# Designing an antibody Fv against late expression factor 11

The target is Alphabaculovirus late expression factor 11: MWLFKYGSHNINVYYLNQYYFFKSDEIKLLGSKIKNLHKYRTMRTILNEHEHIDVDHVLVYLNCFTDTEDIQNFILTKVYDVILNKKTY

The starting Fv, numbered sequentially along each chain, is: VH: QVQLQESGAELMKPGASVKLSCKTSGYIFELYVMEWLKQRPGHGLEWVGEIFAFQDDTKYNEKFKGRATFTADTSSNMAYMQLSSLTTEDSAIYYCARREFTPLEGADYWGQGTSVTVSS VL: DIVMTQSPSSLSVSAGEKVTLSCKSSQSLYSSRYQKNLLAWYQQKPGQAPKLLIYGASYRYSGVPDRFTGSGSGTDFTLTISSVQAEDLAVYYCQNLVSYPFTFGAGTKLELK

This is the structural model for those sequences.
């Protein structure tokens, strides 16, 4: 597990069976200004149905908001470095 | 298990339209991009375009714009490509392939390909 | 459109040899948003669909043997196979993923002597 901090938020990355994932309940805490209500509700339904999601699903969720560009860039640069370097515990 | 199953071979006449299908399973269909690609025998790969069903977002290679149409049915996990005004130059194998939302990763799962033959 | 130029068009080598395949783009494939070069390599064996080998110019896709190495940046990229095996007989394609349309190179055909 890797912990990343962005502002007041914690972003945990989990690793099991050669798969990096995020917990949907933790990701739901990100973002506040909804860009498109229908897409947001659809994505919330998906997150409720899938306990674990990958980094690209996190980015799809964050793209439902107008106030998440900086955290998306943080994920794409800092969090992806951990995932792409494939270090195992 | 991620699977993409494409429709069967098509024998077409010039000027006709064809609709190819791609049945998916084993992943969250609408959260991945579906790519469509063309490969003529002895030729390389050509990008036809893509659809991201979650956003109803389509992108077309201008070479095919106006003739190619992508649709998706999220209730059945089906992607479709319709190609109209067929010519013999459209004879090829057509692939559906899935890609992550971000273009950092390429297309990681591919269908088996659908052969389209256009002859008079 | 970004033009992807692969060389050589074909290559015949003995098993165990090191090979280097070139892919050059007409524009930089570097993305400031992703801080990566958005270049993928694919392997296509006869009668099969392509398979992803390398993404982000240098990251091996899951299950790809470590004899395959992607490198390069900007407009110049290479795929290196450190010790060619019989199952590596295929056509290799590079693809631009930085801007639409996501164009491919014409491919390099790898044959064994």
């Amino acid at each position: 597990m890797w912990l990343f901090k962005y502002g007041s938020h914690n972003i945990n990355v989990y690793y099991l069976n050669q798969y990096y994932f995020f917990k949907s309940d933790e990701i739901k805490l990100l973002g506040s200004k909804i860009k498109n209500l229908h897409k947001y509700r659809t994505m919330r339904t998906i997150l409720n149905e899938h306990e674990h999601i990958d980094v690209d699903h996190v980015l799809v969720y964050l793209n439902c908001f107008t106030d998440t560009e900086d955290i998306q860039n943080f994920i794409l640069t800092k969090v992806y470095d951990v995932i792409l370097n494939k270090k195992t515990y | 298990q991620v699977q993409l199953q494409e429709s069967g071979a098509e024998l077409m006449k010039p000027g006709a339209s064809v609709k190819l299908s791609c049945k998916t399973s084993g992943y969250i269909f609408e959260l991945y991009v579906m790519e469509w690609l063309k490969q003529r025998p002895g030729h390389g790969l050509e990008w036809v375009g893509e659809i991201f069903a979650f956003q109803d977002d389509t992108k077309y290679n201008e070479k095919f714009k106006g003739r190619a149409t992508f649709t998706a049915d999220t209730s059945s996990n089906m992607a479709y490509m319709q190609l109209s005004s067929l010519t013999t130059e459209d004879s090829a194998i057509y692939y559906c392939a899935r890609r992550e939302f971000t273009p950092l990763e390429g297309a990681d799962y591919w269908g088996q390909g659908t052969s389209v033959t256009v002859s008079s | 459109d970004i033009v992807m130029t692969q060389s050589p068009s074909s290559l015949s080598v003995s098993a165990g040899e090191k090979v280097t395949l070139s892919c050059k783009s007409s524009q930089s494939l570097y993305s400031s948003r992703y801080q990566k070069n958005l270049l993928a390599w694919y392997q296509q064996k006869p009668g099969q669909a392509p398979k992803l080998l390398i993404y982000g110019a240098s990251y091996r896709y899951s299950g790809v043997p470590d004899r395959f190495t992607g490198s390069g940046s900007g407009t110049d990229f290479t795929l290196t196979i450190s010790s060619v095996q019989a199952e590596d007989l295929a056509v290799y394609y590079c693809q631009n993923l930085v801007s639409y349309p996501f164009t491919f190179g014409a491919g390099t055909k790898l044959e064994l002597k």

Every structure and binding effect here comes from computation, not experiment.

## The VH loops

Q: VH Phe101, in CDR-H3, packs against the target's Leu59 and Val60, and its backbone hydrogen-bonds to target Asp56. What affinity change is expected for p.Phe101Tyr?

A: A large predicted increase, making this variant the reference. Tyrosine keeps those contacts and also packs against Asp56. Its hydroxyl may suit the polar surroundings, though the contacts hardly explain so large a gain.

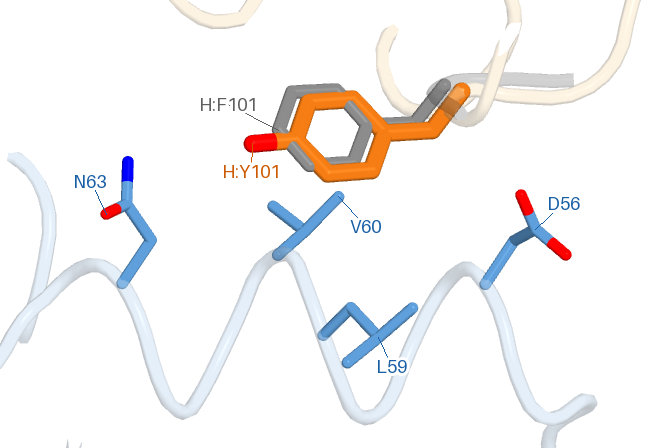
VH p.Phe101Tyr with target Asp56, Leu59, Val60 and Asn63; close-ups show old side chains gray, new ones orange and target residues blue. Each close-up shows one of several predicted models, with close polar atoms joined by dashes; the text goes by what most predictions agree on, which may be fewer bonds.

Q: VH Ile28, in CDR-H1, rests against target Ile46 and His50. After p.Ile28Lys, does predicted binding go down?

A: Yes, sharply. No reliable pose emerges, so we can only suspect that a charge suits this partly hydrophobic patch poorly.

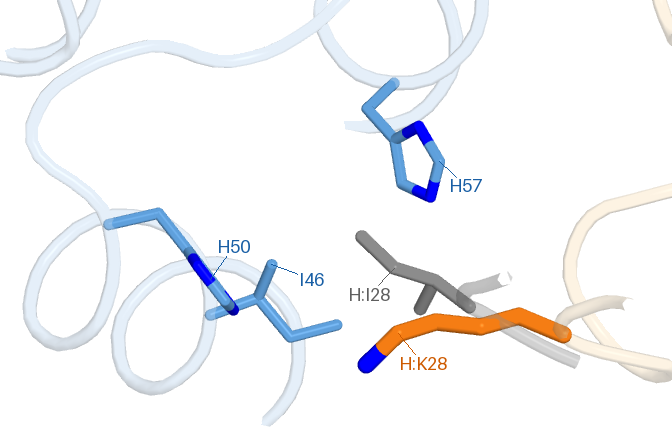
VH p.Ile28Lys with target Ile46, His50 and His57.

Q: VH Glu100, in CDR-H3, touches target Asp56 and brings its negative charge close to both Asp54 and Asp56. Which way does p.Glu100Lys shift affinity?

A: Upward, in the prediction, and this becomes the reference. Lysine still packs against Asp56, and relief of charge repulsion is the likely benefit.

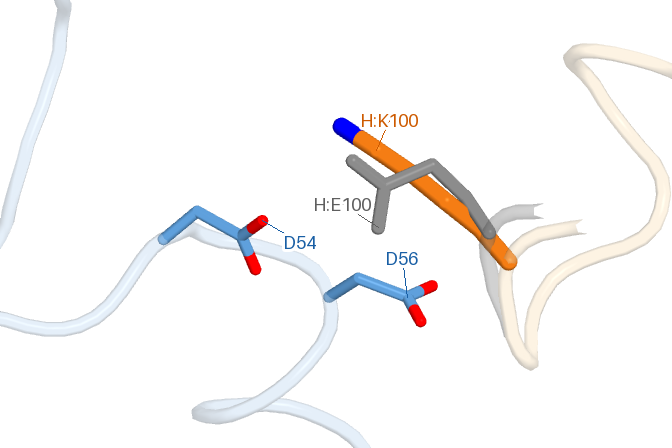
VH p.Glu100Lys with target Asp54 and Asp56.

Q: VH Ile28 contacts target Ile46 and His50, while VH Thr102 hydrogen-bonds to target Asp56 and Tyr80. Does VH p.Ile28His + p.Thr102Leu outperform the reference?

A: No, it is predicted to bind less well. The histidine hydrogen-bonds to His50 but leaves Ile46. The leucine trades side-chain hydrogen bonds for packing against target Leu59 and Leu76. Either mutation could be responsible.

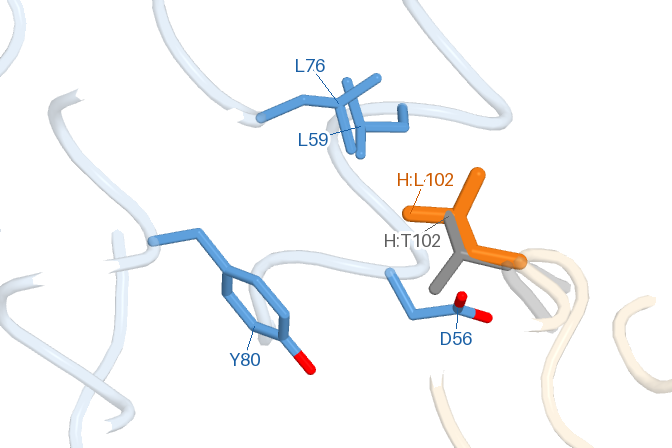
VH p.Thr102Leu with target Asp56, Leu59, Leu76 and Tyr80.

Q: VH Lys100 lies against target Asp56. What should we expect from p.Lys100Arg?

A: A decrease in computed affinity. Arginine forms a salt bridge with target Asp54, while VL Arg33 loses its hydrogen bond to target Gln72. The contacts give no clear explanation, but positive charge alone seems insufficient here.

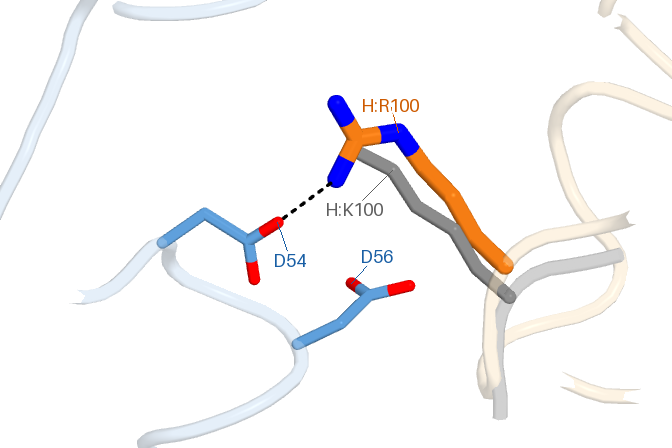
VH p.Lys100Arg with target Asp54 and Asp56.

Q: In the reference, VH Tyr101 covers target Leu59 and Val60 and hydrogen-bonds to Asn63. Does p.Tyr101Asp lower predicted binding?

A: Yes, greatly. Only the backbone bond to target Asp56 survives at this position. Aspartate is probably too short and polar for the hydrophobic patch, and it adds negative charge near Asp56.

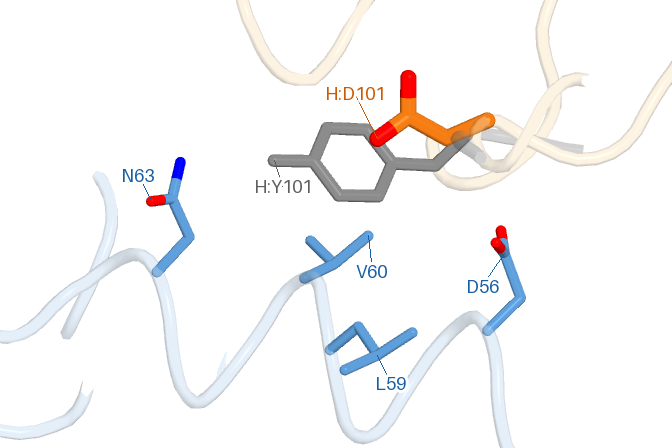
VH p.Tyr101Asp with target Asp56, Leu59, Val60 and Asn63.

Q: Take the same VH tyrosine, spanning target Leu59, Val60 and Asn63. In which direction does p.Tyr101Ile move affinity?

A: Steeply downward, by computation. Isoleucine touches target Asp56 and Val60 but misses Leu59 and Asn63. Hydrophobicity apparently cannot replace the reach and flat face of a ring.

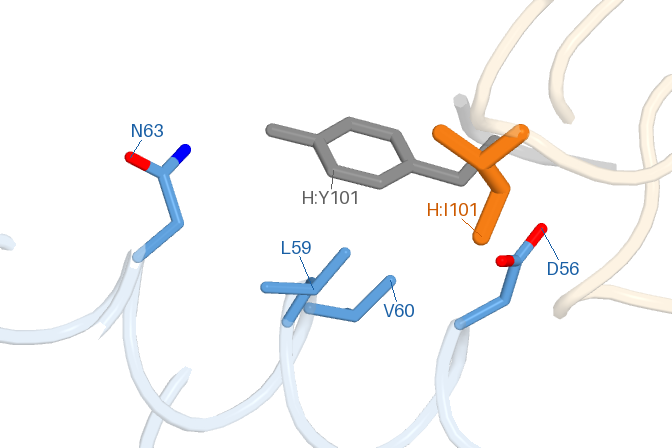
VH p.Tyr101Ile with target Asp56, Leu59, Val60 and Asn63.

Q: VH Tyr32 packs against target His57, and VH Tyr101 against target Leu59 and Val60. Is VH p.Tyr32Leu + p.Tyr101Lys better than the reference?

A: No, modelled binding is far weaker. The leucine makes no lasting contact, and the lysine keeps only the backbone bond to target Asp56. Losing aromatic packing is a plausible cause, but we cannot apportion the blame.

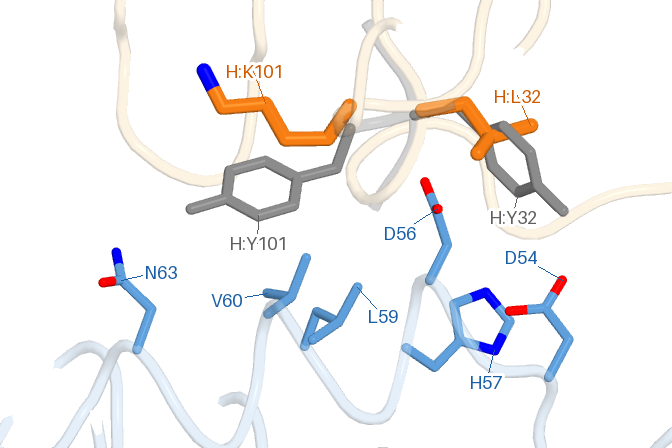
VH p.Tyr32Leu + p.Tyr101Lys with target Asp54, Asp56, His57, Leu59, Val60 and Asn63.

Q: Return to VH Ile28, against target Ile46 and His50. What change is expected for p.Ile28Gly?

A: A large predicted decrease, again without a trustworthy pose. Glycine adds no charge, so the common problem with lysine may be loss of isoleucine's hydrophobic packing.

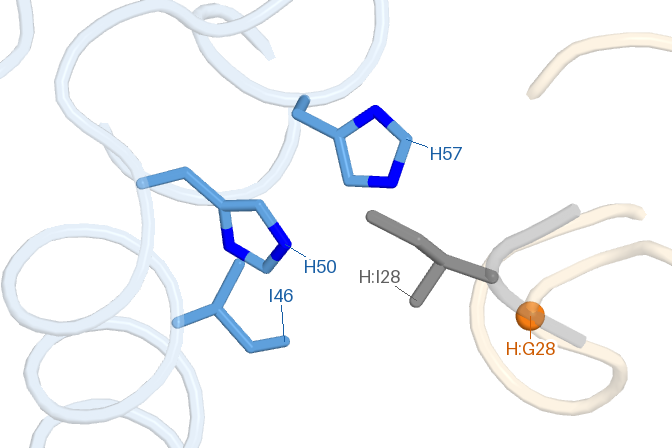
VH p.Ile28Gly with target Ile46, His50 and His57.

Q: VH Tyr101 still contacts target Asp56, Leu59, Val60 and Asn63. Does binding fall after p.Tyr101Trp?

A: No, it is predicted to stay level, so tyrosine remains. Tryptophan covers Leu59 and Val60 and packs against Asn63 instead of hydrogen-bonding to it. A large aromatic side chain reaching Asn63 may matter more than that particular bond.

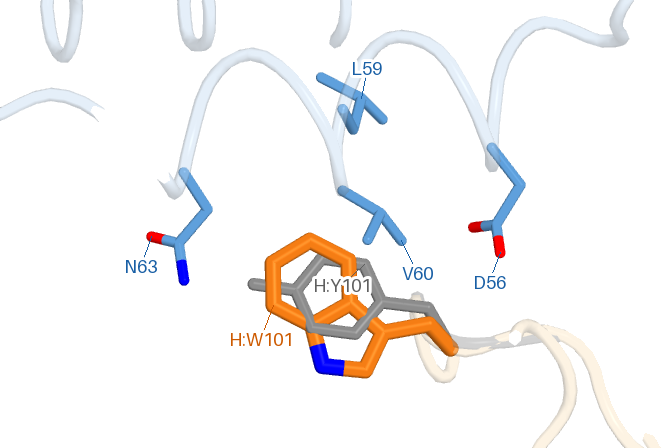
VH p.Tyr101Trp with target Asp56, Leu59, Val60 and Asn63.

## Around target Leu84 and the second loops of each chain

Q: VL Tyr55, a framework residue, packs against target Leu84. Which way does p.Tyr55Arg shift affinity?

A: Downward, the calculation says. Arginine only grazes Leu84, and VH contacts with target Ile46, Val60 and Cys64 disappear. A long, charged side chain here may unsettle the wider fit.

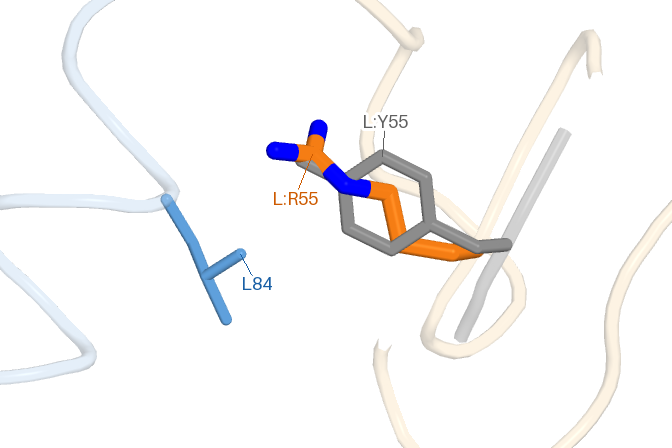
VL p.Tyr55Arg with target Leu84.

Q: With VL Tyr55 still against target Leu84, does p.Tyr55Ala beat the reference?

A: No, predicted binding is on par, and the reference stands. Alanine has no persistent target contact, so the ring seems dispensable. Arginine's penalty probably comes from what it introduces.

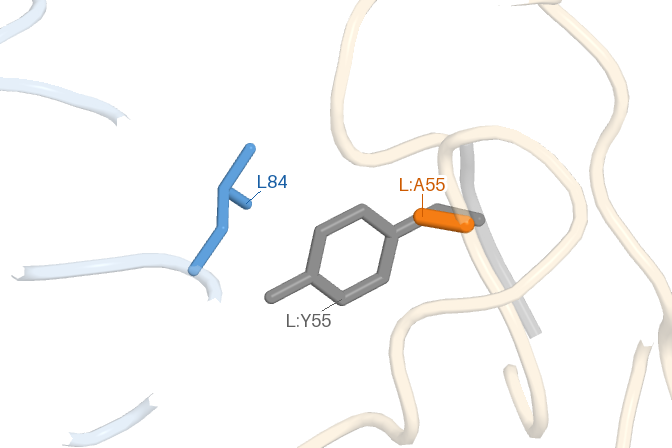
VL p.Tyr55Ala with target Leu84.

Q: VH Gln55, in CDR-H2, has a backbone hydrogen bond with target Lys39. What is expected of p.Gln55Phe?

A: A decrease in predicted affinity. The ring packs against target Val60 and Asn63, VH Phe54 takes over the bond to Lys39, and VH Ile28 loses target Ile46. The new packing may come at the cost of shifting neighbouring loops.

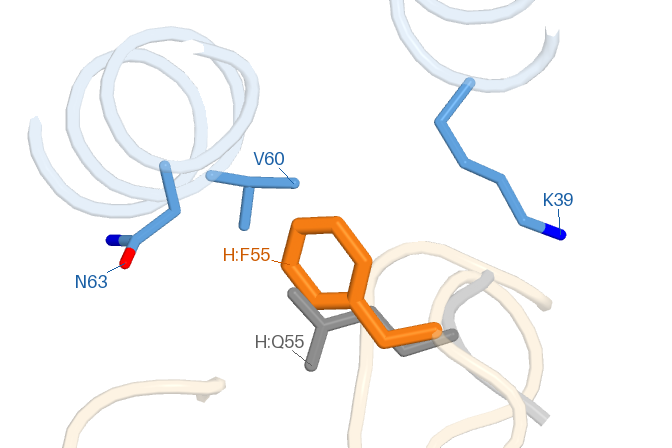
VH p.Gln55Phe with target Lys39, Val60 and Asn63.

Q: VH Ile28 meets target Ile46 and His50, and VL Tyr59, in CDR-L2, meets target Leu84. Does VH p.Ile28Gln + VL p.Tyr59Val weaken binding?

A: Yes, the predicted drop is large. Glutamine scarcely reaches Ile46, which VH Glu30 and VH Leu31 also lose, and valine contacts target Thr88 instead of Leu84. Earlier variants make the glutamine a suspect, but neither mutation is tested alone.

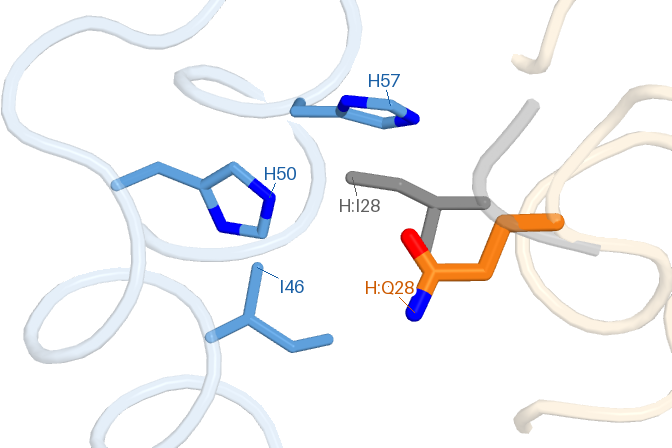
VH p.Ile28Gln with target Ile46, His50 and His57.

## CDR-H3 and CDR-L1 around target Tyr80

Q: VH Glu105 has no stable target contact, and VL Lys36 just brushes target Leu84. In which direction does VH p.Glu105Trp + VL p.Lys36Arg move affinity?

A: Upward, as modelled, and both mutations enter the reference. Tryptophan packs against target Asp56, Tyr80 and Leu84, hydrogen-bonding to Asp56 and Tyr80. Arginine packs against Leu84 and hydrogen-bonds to the target backbone at Leu76 and Thr77. Either set of contacts could supply the gain.

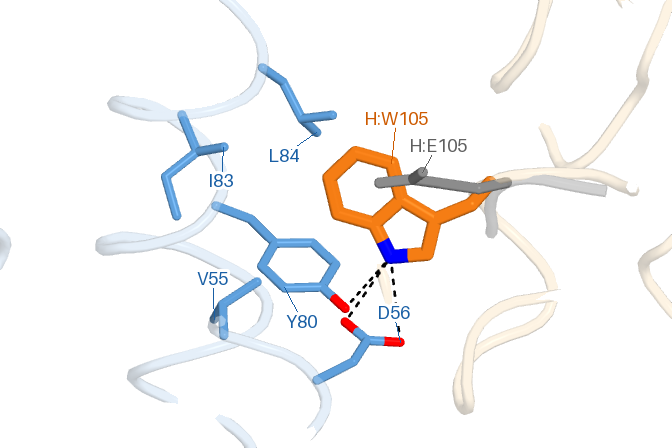
VH p.Glu105Trp with target Val55, Asp56, Tyr80, Ile83 and Leu84.

Q: VH Thr102 hydrogen-bonds to target Asp56 and Tyr80. Does p.Thr102Asp outperform this reference?

A: No, the two are predicted to bind similarly, and threonine stays. Aspartate keeps the backbone bond to Asp56 and both bonds to and packs against Tyr80. That may offset the lost side-chain bond to Asp56.

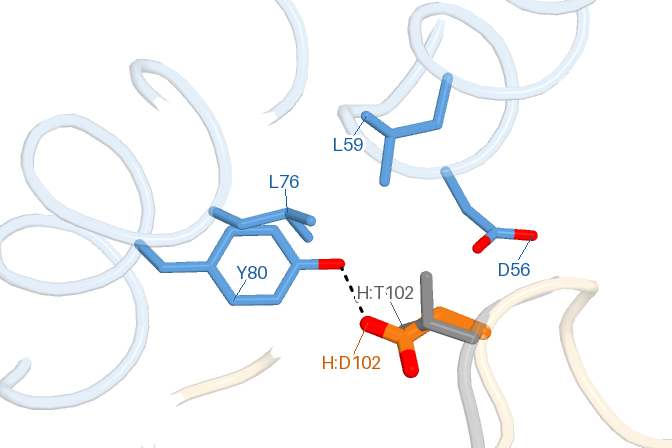
VH p.Thr102Asp with target Asp56, Leu59, Leu76 and Tyr80.

Q: VL Arg36 bonds to the backbone of target Leu76 and Thr77 and touches Leu84. What change should p.Arg36His bring?

A: None to speak of in computed affinity, so arginine is kept. Histidine retains only the Leu84 packing. The backbone bonds thus seem expendable, which suggests, without proving, that VH Trp105 drives the earlier gain.

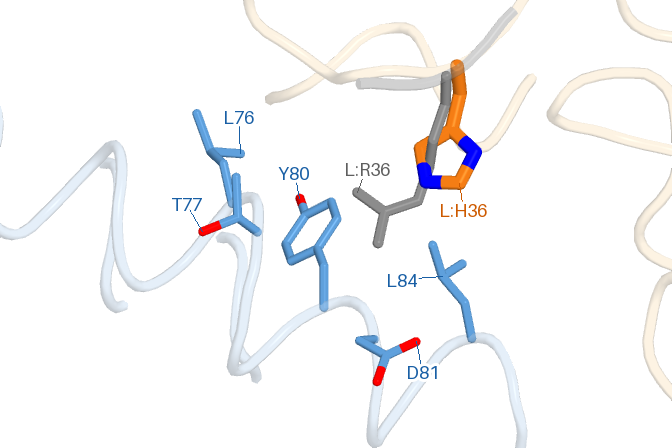
VL p.Arg36His with target Leu76, Thr77, Tyr80, Asp81 and Leu84.

Q: VH Leu104 packs against target Tyr80 and Leu84. After p.Leu104Pro, does predicted binding go down?

A: Yes, by a wide margin. Proline makes no sustained contact, and VH Tyr32 loses target Asp54 and His57. Besides removing hydrophobic packing, proline restricts the backbone and probably reshapes CDR-H3.

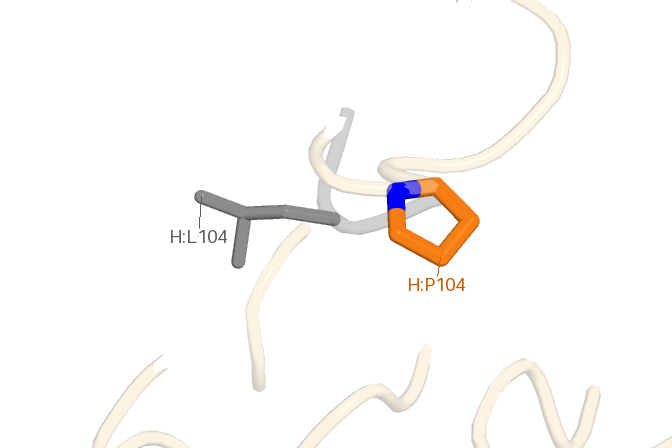
VH p.Leu104Pro, with the old binder laid onto the new pose and no target residue close enough to draw.

## The whole interface

The best design carries VH p.Glu100Lys + p.Phe101Tyr + p.Glu105Trp and VL p.Lys36Arg. Its modelled interface is confident, and it is predicted to bind far better than the starting Fv.

Its sequence is: VH: QVQLQESGAELMKPGASVKLSCKTSGYIFELYVMEWLKQRPGHGLEWVGEIFAFQDDTKYNEKFKGRATFTADTSSNMAYMQLSSLTTEDSAIYYCARRKYTPLWGADYWGQGTSVTVSS VL: DIVMTQSPSSLSVSAGEKVTLSCKSSQSLYSSRYQRNLLAWYQQKPGQAPKLLIYGASYRYSGVPDRFTGSGSGTDFTLTISSVQAEDLAVYYCQNLVSYPFTFGAGTKLELK

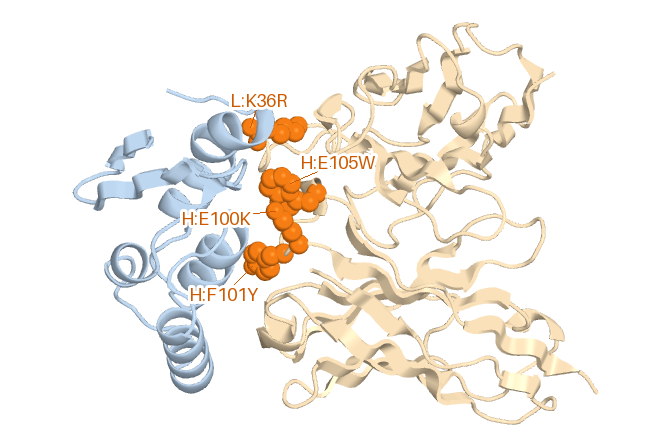
The final complex, with the target pale blue, the binder pale orange and side chains that differ from the start as orange spheres.

The predictions favor a CDR-H3 that combines charge matching with broad packing. VH position 101 wants tyrosine or tryptophan over target Leu59, Val60 and Asn63. VH position 100 does best with lysine, which forms a salt bridge with target Asp54 in the final model. Target Tyr80 and Leu84 suit the hydrophobic bulk of VH Leu104 and probably VH Trp105, while VH position 102 accepts threonine or aspartate as a hydrogen-bonding partner for Tyr80.

In CDR-H1, the models favor keeping VH Ile28 against target Ile46 and His50. VH Leu31 and VH Phe54 also pack against the target, although no variant tests them. VL is more tolerant, accepting alanine at 55 and histidine at 36.

The computed results argue against non-aromatic residues at VH 101, glutamate or arginine at VH 100, lysine or glycine at VH 28, proline at VH 104, phenylalanine at VH 55 and arginine at VL 55.